Notebook: single changes to a nanobody against an archaeal nucleotidyltransferase-domain protein

The target was a polymerase nucleotidyl transferase domain-containing protein from Archaea; the sequence may be one domain of it.

Target, numbered sequentially: MKSKKSVETDIIKKQVNKILQDLGTSAQKIILFGSRARKDFTPLSDYDVLIITEKPFEINKKMSISKNIRQYLAHLGLDVDVTIKSVNEVNILKDKPGSIVRNALKEGIAL

Starting nanobody, also numbered sequentially: DVQLQASGGGSVQAGGSLRLSCVASQNISTFAVIGWYRQVPGSQRERVALILGDIILYAGSVEGRFTISRDNAKNSIYLQMNNLKPEDSAVYYCRALYGEEYWGQGTQVTVSS

This is the structural model for those sequences.
Amino acid sequence: MKSKKSVETDIIKKQVNKILQDLGTSAQKIILFGSRARKDFTPLSDYDVLIITEKPFEINKKMSISKNIRQYLAHLGLDVDVTIKSVNEVNILKDKPGSIVRNALKEGIAL
Amino acid sequence: DVQLQASGGGSVQAGGSLRLSCVASQNISTFAVIGWYRQVPGSQRERVALILGDIILYAGSVEGRFTISRDNAKNSIYLQMNNLKPEDSAVYYCRALYGEEYWGQGTQVTVSS
Repeated sequence: MKSKKSVETDIIKKQVNKILQDLGTSAQKIILFGSRARKDFTPLSDYDVLIITEKPFEINKKMSISKNIRQYLAHLGLDVDVTIKSVNEVNILKDKPGSIVRNALKEGIAL
Repeated sequence: DVQLQASGGGSVQAGGSLRLSCVASQNISTFAVIGWYRQVPGSQRERVALILGDIILYAGSVEGRFTISRDNAKNSIYLQMNNLKPEDSAVYYCRALYGEEYWGQGTQVTVSS
């Protein structure tokens, strides 16, 4: 039996993977972090998601993709903050204090 | 459930043009992805063009020759294909992502040399 959180994160994983496939790439990993991963959330808390892609995007394209994924998930009833980083960007940022990547890797749950 | 109806295929000589149309049964402004794919027998379907919100992407082989567009008032998606080449011959499918994946039935494009 799936929890309500598990159903919602399954939807996020499915939709993100479908969009990335259409863009000609794939997620190496999708990480839930923040209050939903720490289990200190309210019913209306956002989902914080780090998408680690195999291939990088240009910065402007990455921002637009993140925005479009967030807007699409909102149409499905899910409030999701989306951060996209390539494998190479993760390798650079994972050791930087205060980075979203370091925090997500430290506390996050792989979807 | 989303229904997609593709049309506009046909036979043309190399260098010619065709415009494909795809009509959706519901409001396309909420779709995550809308686009066109094509398939030659014996090969996998390949992406030709797609729209993701304000982002438009083309396959390298068609960039500069094909233009994807949409008309939200008509729930329609278009592919303008100019300077057609024999290697563009394929069945063209429109596709939408809205919760689930939906495909049109395809329309044949045949380009003769």

Every structure and every effect described here was computed, by predicting the complex and judging its interface; nothing was measured.

The first mutant was L52R. L52, in CDR2, packed against the target's I19, L23 and N68, and its backbone hydrogen-bonded to N68. Mutant L52R: predicted target affinity versus the running best, much lower. The starting design remained the running best. The model gave no dependable placement for the mutant, so no new contacts could be read. The likely reason is that a charged side chain replaced a greasy one facing I19 and L23.

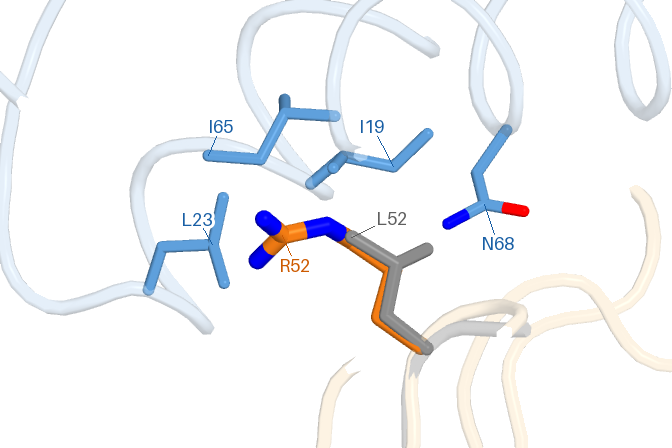
L52R laid onto the earlier design's pose, with the old side chain gray, the new one orange and the target's I19, L23, I65 and N68 blue. Each close-up shows one of several predicted models, with close polar atoms joined by dashes; the text counts only contacts that most of the models share.

The next mutant was I55Y, also in CDR2. I55 had packed against the target's S64 and I65. The I55Y substitution was predicted to reduce affinity for the target strongly, and the change was dropped. Again the model settled on no reliable arrangement. A bulky aromatic ring probably fitted this spot less well than the compact isoleucine, though without a trustworthy pose that stays a guess.

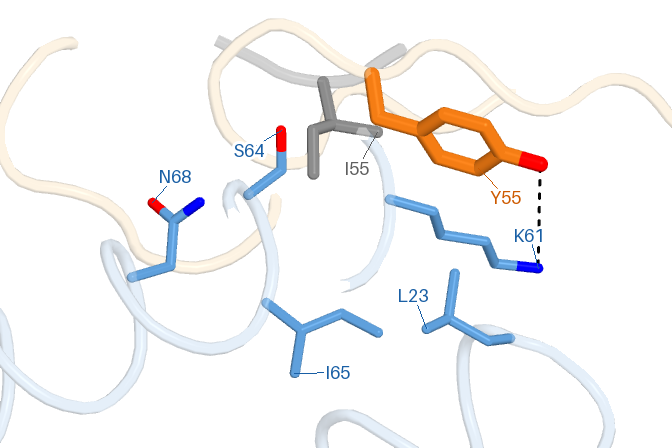
I55Y, with the target's L23, K61, S64, I65 and N68.

L97V came next, in CDR3. L97 lay against the target's K18, presumably along the greasy part of that lysine's side chain. Once L97V was adopted, the binder was predicted to hold the target much more loosely, so the running best stood. No convincing contacts were modelled for V97. Valine is greasy too, but shorter, so lost reach is the likeliest cause.

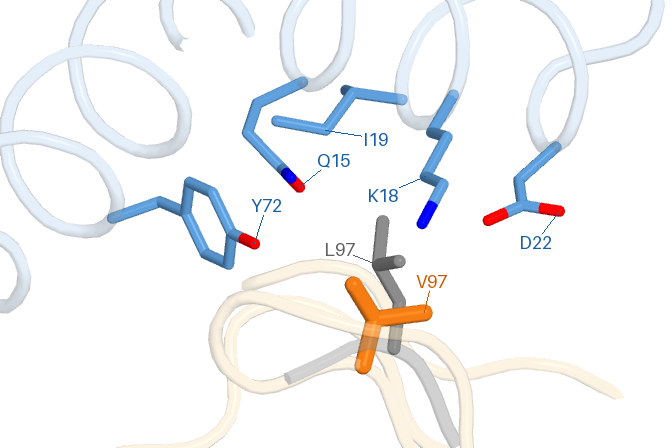
L97V, with the target's Q15, K18, I19, D22 and Y72.

The fourth mutant was R95N. R95, in CDR3, formed a salt bridge with the target's D22. Carrying R95N, the binder was probably far weaker than the running best, and the change was not kept. The model could not place the mutant with any certainty. Asparagine is polar but uncharged, so it cannot replace the salt bridge to D22, which probably accounts for much of the predicted loss.

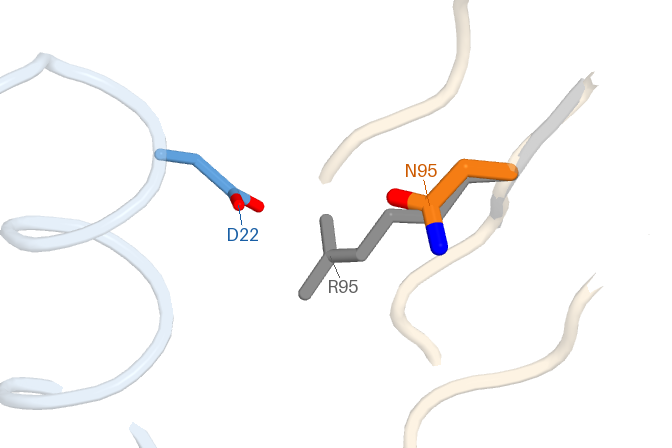
R95N laid onto the earlier design's pose, with the target's D22.

G99E followed, near the end of CDR3. G99 had no side chain to offer, but its backbone hydrogen-bonded to the target's Q15 and Y72. Mutant G99E: predicted target affinity versus the running best, similar. The running best kept its glycine. E99 retained both backbone bonds, added one to K18, and packed against L76. A charged side chain is a poor partner for a leucine, which may be why the extra contacts brought no clear gain.

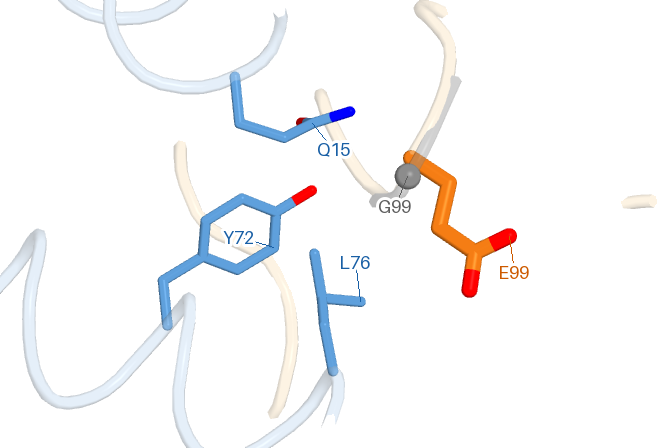
G99E, with the target's Q15, Y72 and L76.

The same glycine was then changed in G99L, starting again from its backbone bonds to the target's Q15 and Y72. The G99L substitution was predicted to enhance affinity for the target, by a plain margin, and became the running best. L99 kept both backbone bonds and packed against L76, while the binder's Y37 lost its hydrogen bond to D22. Greasy contact between two leucines probably outweighed that loss.

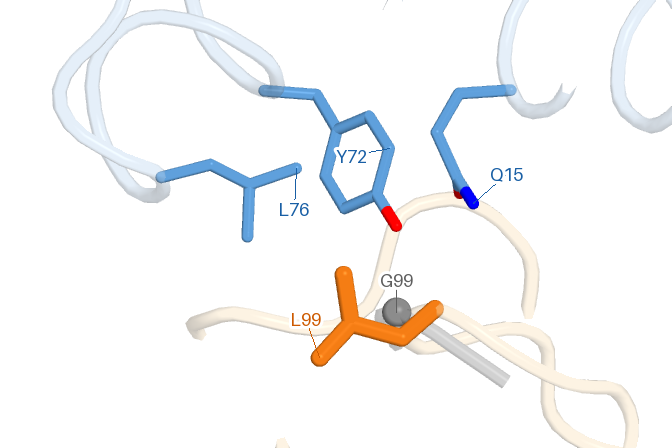
G99L, with the target's Q15, Y72 and L76.

On this new running best, the next mutant was D54H, in CDR2. D54 formed a salt bridge with the target's K67 and a hydrogen bond to N68. Once D54H was adopted, the binder was predicted to hold the target much more loosely, and the running best was unchanged. No firm pose came out. Histidine lacks the negative charge that pairs with K67, and that is the likely weakness.

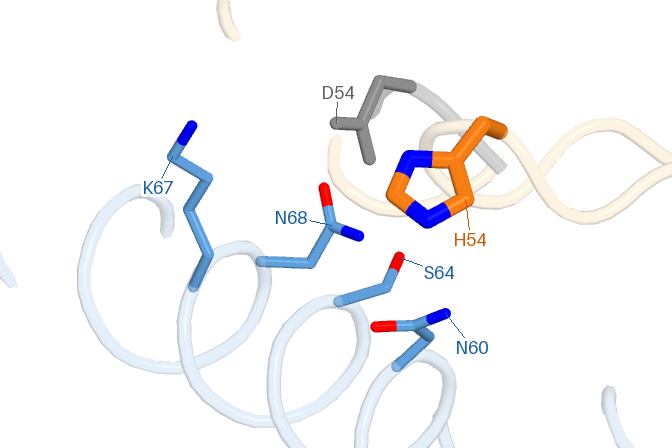
D54H, with the target's N60, S64, K67 and N68.

L57R was the following mutant. L57, at the far end of CDR2, made only slight contact with the target's L23 and K61. Carrying L57R, the binder was probably no different from the running best, which was left as it was. R57 hydrogen-bonded to the backbone of L23. Since the leucine had contributed little, there was probably little to lose, and the new bond seems to have added nothing decisive.

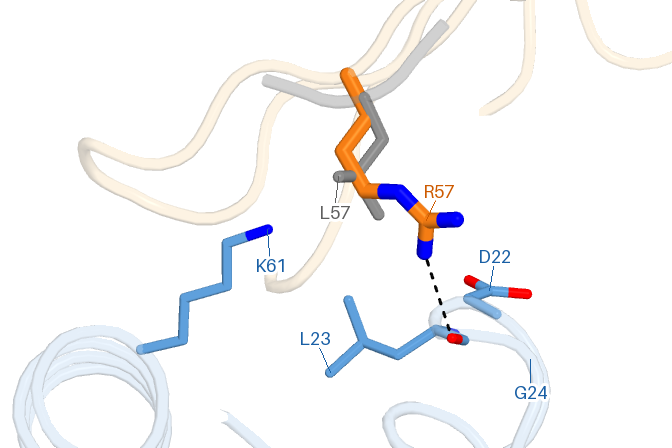
L57R, with the target's D22, L23, G24 and K61.

Next came Y98D, in CDR3. Y98 packed against the target's L76. Mutant Y98D: predicted target affinity versus the running best, much lower. The change was not carried forward. D98 did form hydrogen bonds, from its backbone to Q15 and Y72 and from its side chain to Y72, and the binder's Y37 regained its bond to D22. But the packing on L76 was gone, and L97 no longer touched I19. A small, charged side chain cannot replace a broad aromatic one against a leucine, which probably mattered more than the added bonds.

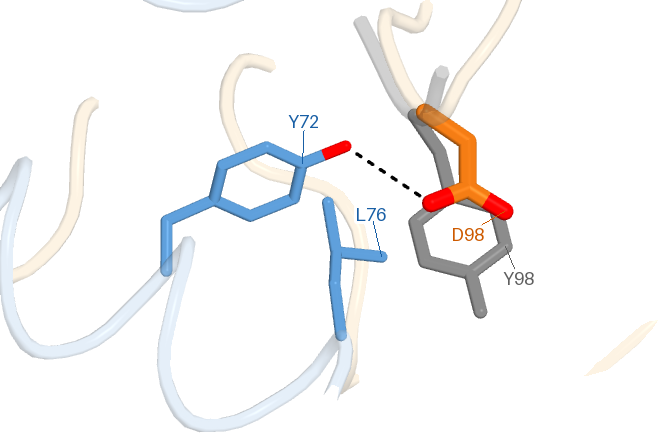
Y98D, with the target's Y72 and L76.

Position 52 was then changed again, in L52Q. L52 still packed against the target's I19, L23 and N68, with its backbone bonded to N68. The L52Q substitution was predicted to reduce affinity for the target strongly, and the running best was retained. The model was too unsure of the mutant to show new contacts. Glutamine is uncharged, so charge alone does not explain the losses at 52; polarity in a greasy spot fits both glutamine and arginine.

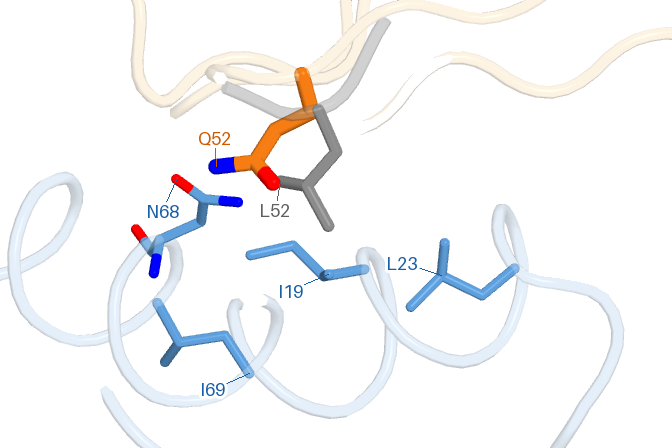
L52Q laid onto the earlier design's pose, with the target's I19, L23, N68 and I69.

The next mutant, L97D, returned to CDR3, where L97 now packed against the target's K18 and I19. Once L97D was adopted, the binder was predicted to hold the target much more loosely, and the change was set aside. No pose could be trusted. An acid near K18 might have looked attractive, but aspartate is shorter than leucine and not greasy, so it probably gave up the packing without a sure return.

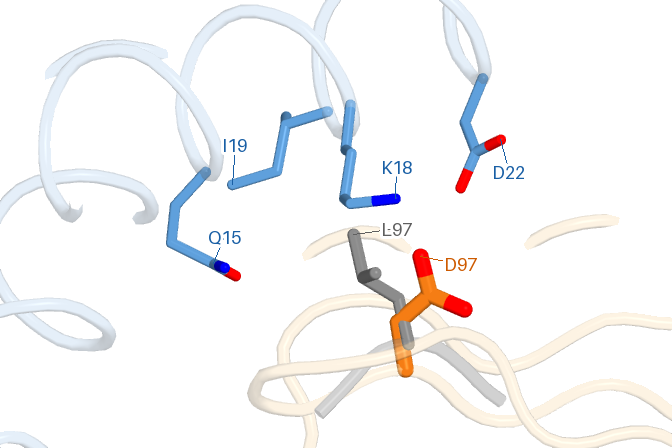
L97D laid onto the earlier design's pose, with the target's Q15, K18, I19 and D22.

I55H revisited CDR2. I55 packed against the target's S64 and I65, as before. Carrying I55H, the binder was probably far weaker than the running best, which did not change. Its placement was left unresolved. Like tyrosine, histidine puts a ring with polar character where a compact greasy side chain had been, a plausible reason for both results.

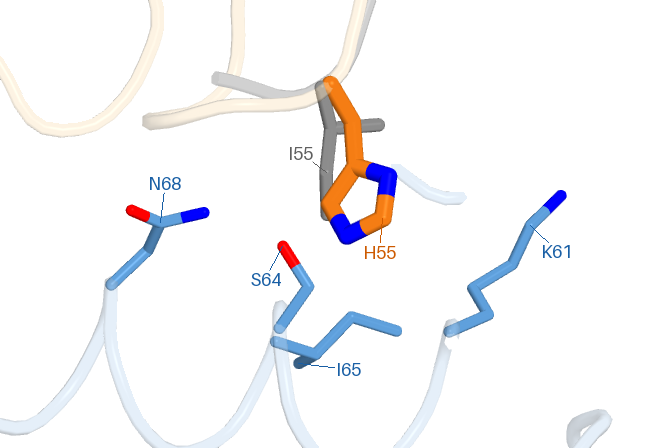
I55H laid onto the earlier design's pose, with the target's K61, S64, I65 and N68.

V33S was next, in CDR1. V33 packed against the target's D22, a greasy side chain beside an acid. Mutant V33S: predicted target affinity versus the running best, much higher. It became the running best. S33 hydrogen-bonded to D22, T30 now packed against H75, and the backbone of A32 bonded to N68. In exchange, L52 lost its packing on I19 and N68 and its backbone bond to N68. A small polar side chain suits an acid better than valine does, which likely explains part of the gain; the shifts nearby may account for the rest.

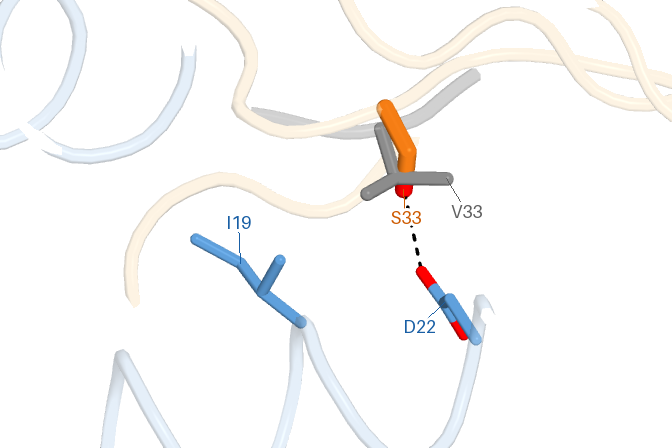
V33S, with the target's I19 and D22.

With S33 in place, the next mutant was A32P. A32 packed against the target's I19 and Y72, and its backbone bonded to N68. The A32P substitution was predicted to reduce affinity for the target strongly, and the running best held. P32 kept all of those contacts. Elsewhere, L52 gained packing on D22 and L99 a backbone bond to K18, while I55 lost I65 and Y98 lost L76. Those two greasy losses may have contributed, but the contacts do not fully explain so large a drop.

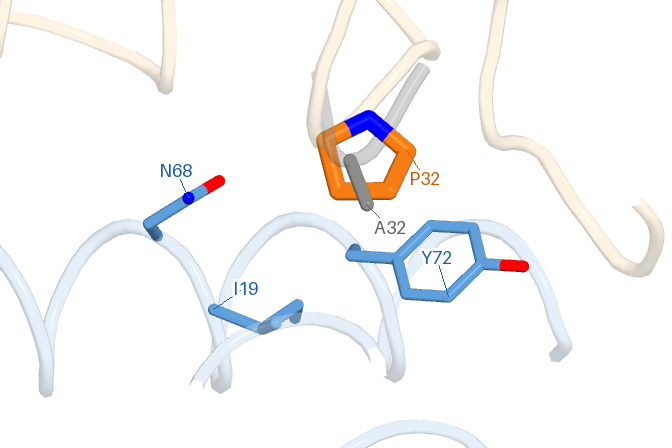
A32P, with the target's I19, N68 and Y72.

A32I tested the same position with a larger greasy side chain, against the same contacts with the target's I19, Y72 and N68. Once A32I was adopted, the binder was predicted to hold the target much more loosely, so alanine stayed. I32 still packed against I19 and Y72 but lost the backbone bond to N68, and T30 came away from H75. L52 recovered its contacts with I19 and N68. The added bulk probably crowded the site, undoing part of the arrangement seen with S33.

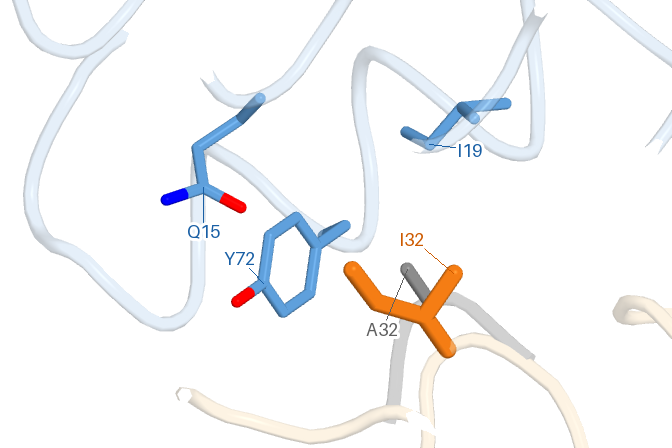
A32I, with the target's Q15, I19 and Y72.

L99P followed. L99 packed against the target's L76, with its backbone bonded to Q15 and Y72. Carrying L99P, the binder was probably far weaker than the running best, and the change was rejected. P99 kept neither the packing nor those two bonds, and made a backbone bond to K18 instead. L52 gained I19 and N68, but I55 lost I65 and Y98 lost L76. Proline is rigid and smaller than leucine, which probably disturbed this stretch of CDR3.

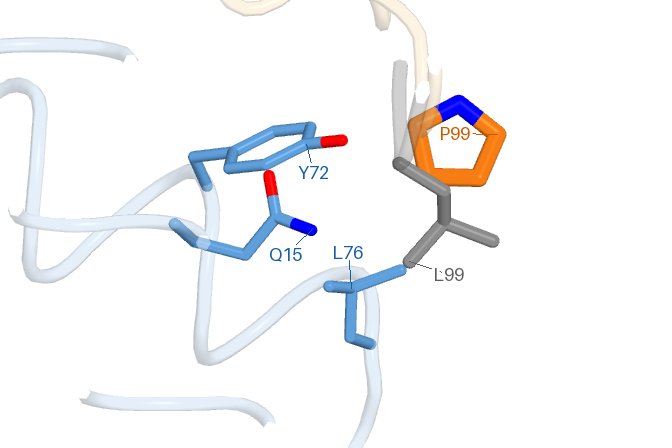
L99P, with the target's Q15, Y72 and L76.

The next mutant was L50K, in CDR2, where L50 packed against the target's D22. Mutant L50K: predicted target affinity versus the running best, much lower. The running best was kept. K50 did form a salt bridge with D22, but the whole pose shifted, and both A32's backbone bond to N68 and R47's bond to the backbone of D22 disappeared. One new charge pair probably did not repay that disruption.

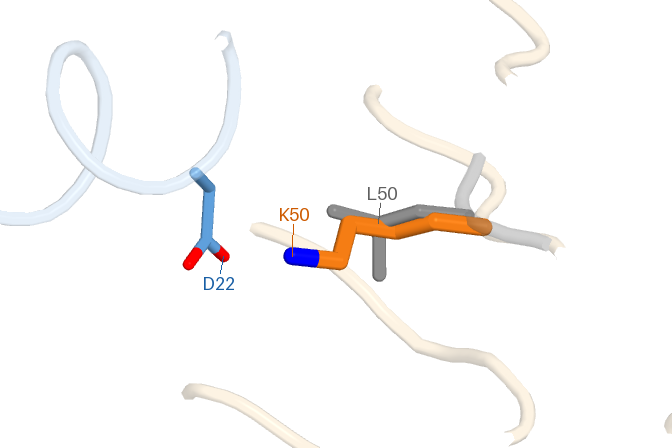
L50K, with the target's D22.

The overall best was therefore the starting nanobody with G99L/V33S, predicted to bind far more tightly than the start.

Final design: DVQLQASGGGSVQAGGSLRLSCVASQNISTFASIGWYRQVPGSQRERVALILGDIILYAGSVEGRFTISRDNAKNSIYLQMNNLKPEDSAVYYCRALYLEEYWGQGTQVTVSS

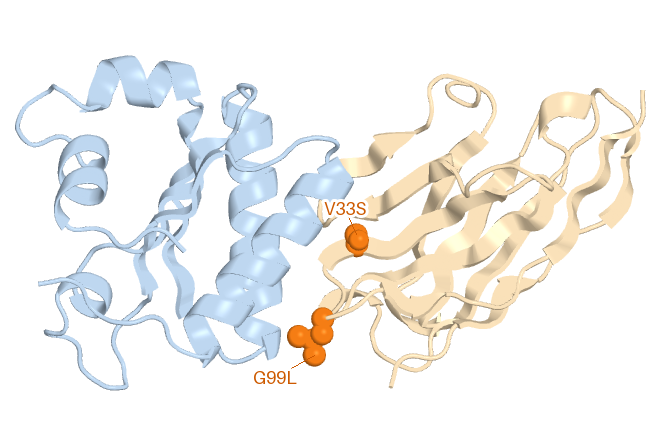
The whole final complex, with the target pale blue, the binder pale orange and the side chains that differ from the start as orange spheres.

Taken together, the predictions favor a binder that meets this target's D22 with a small polar side chain at 33 and an arginine at 95. Leucine should stay at 50, since a lysine there lost ground despite pairing with D22. They favor an acid at 54, facing K67. They also favor greasy side chains at 52, 55 and 97, near I19, L23, I65 and K18: polar replacements failed at all three, and at 97 even the shorter valine did. Against L76, tyrosine at 98 and leucine at 99 looked best; at 99, glutamate was no better than glycine, and proline was much worse than leucine. Position 32 favored a small alanine, though the failure of proline there is not fully explained. Position 57 seemed tolerant, at least of arginine. What to avoid, on this evidence, is polarity in the greasy patches, loss of the charges that pair with D22 and K67, and any new contact bought by shifting the whole pose.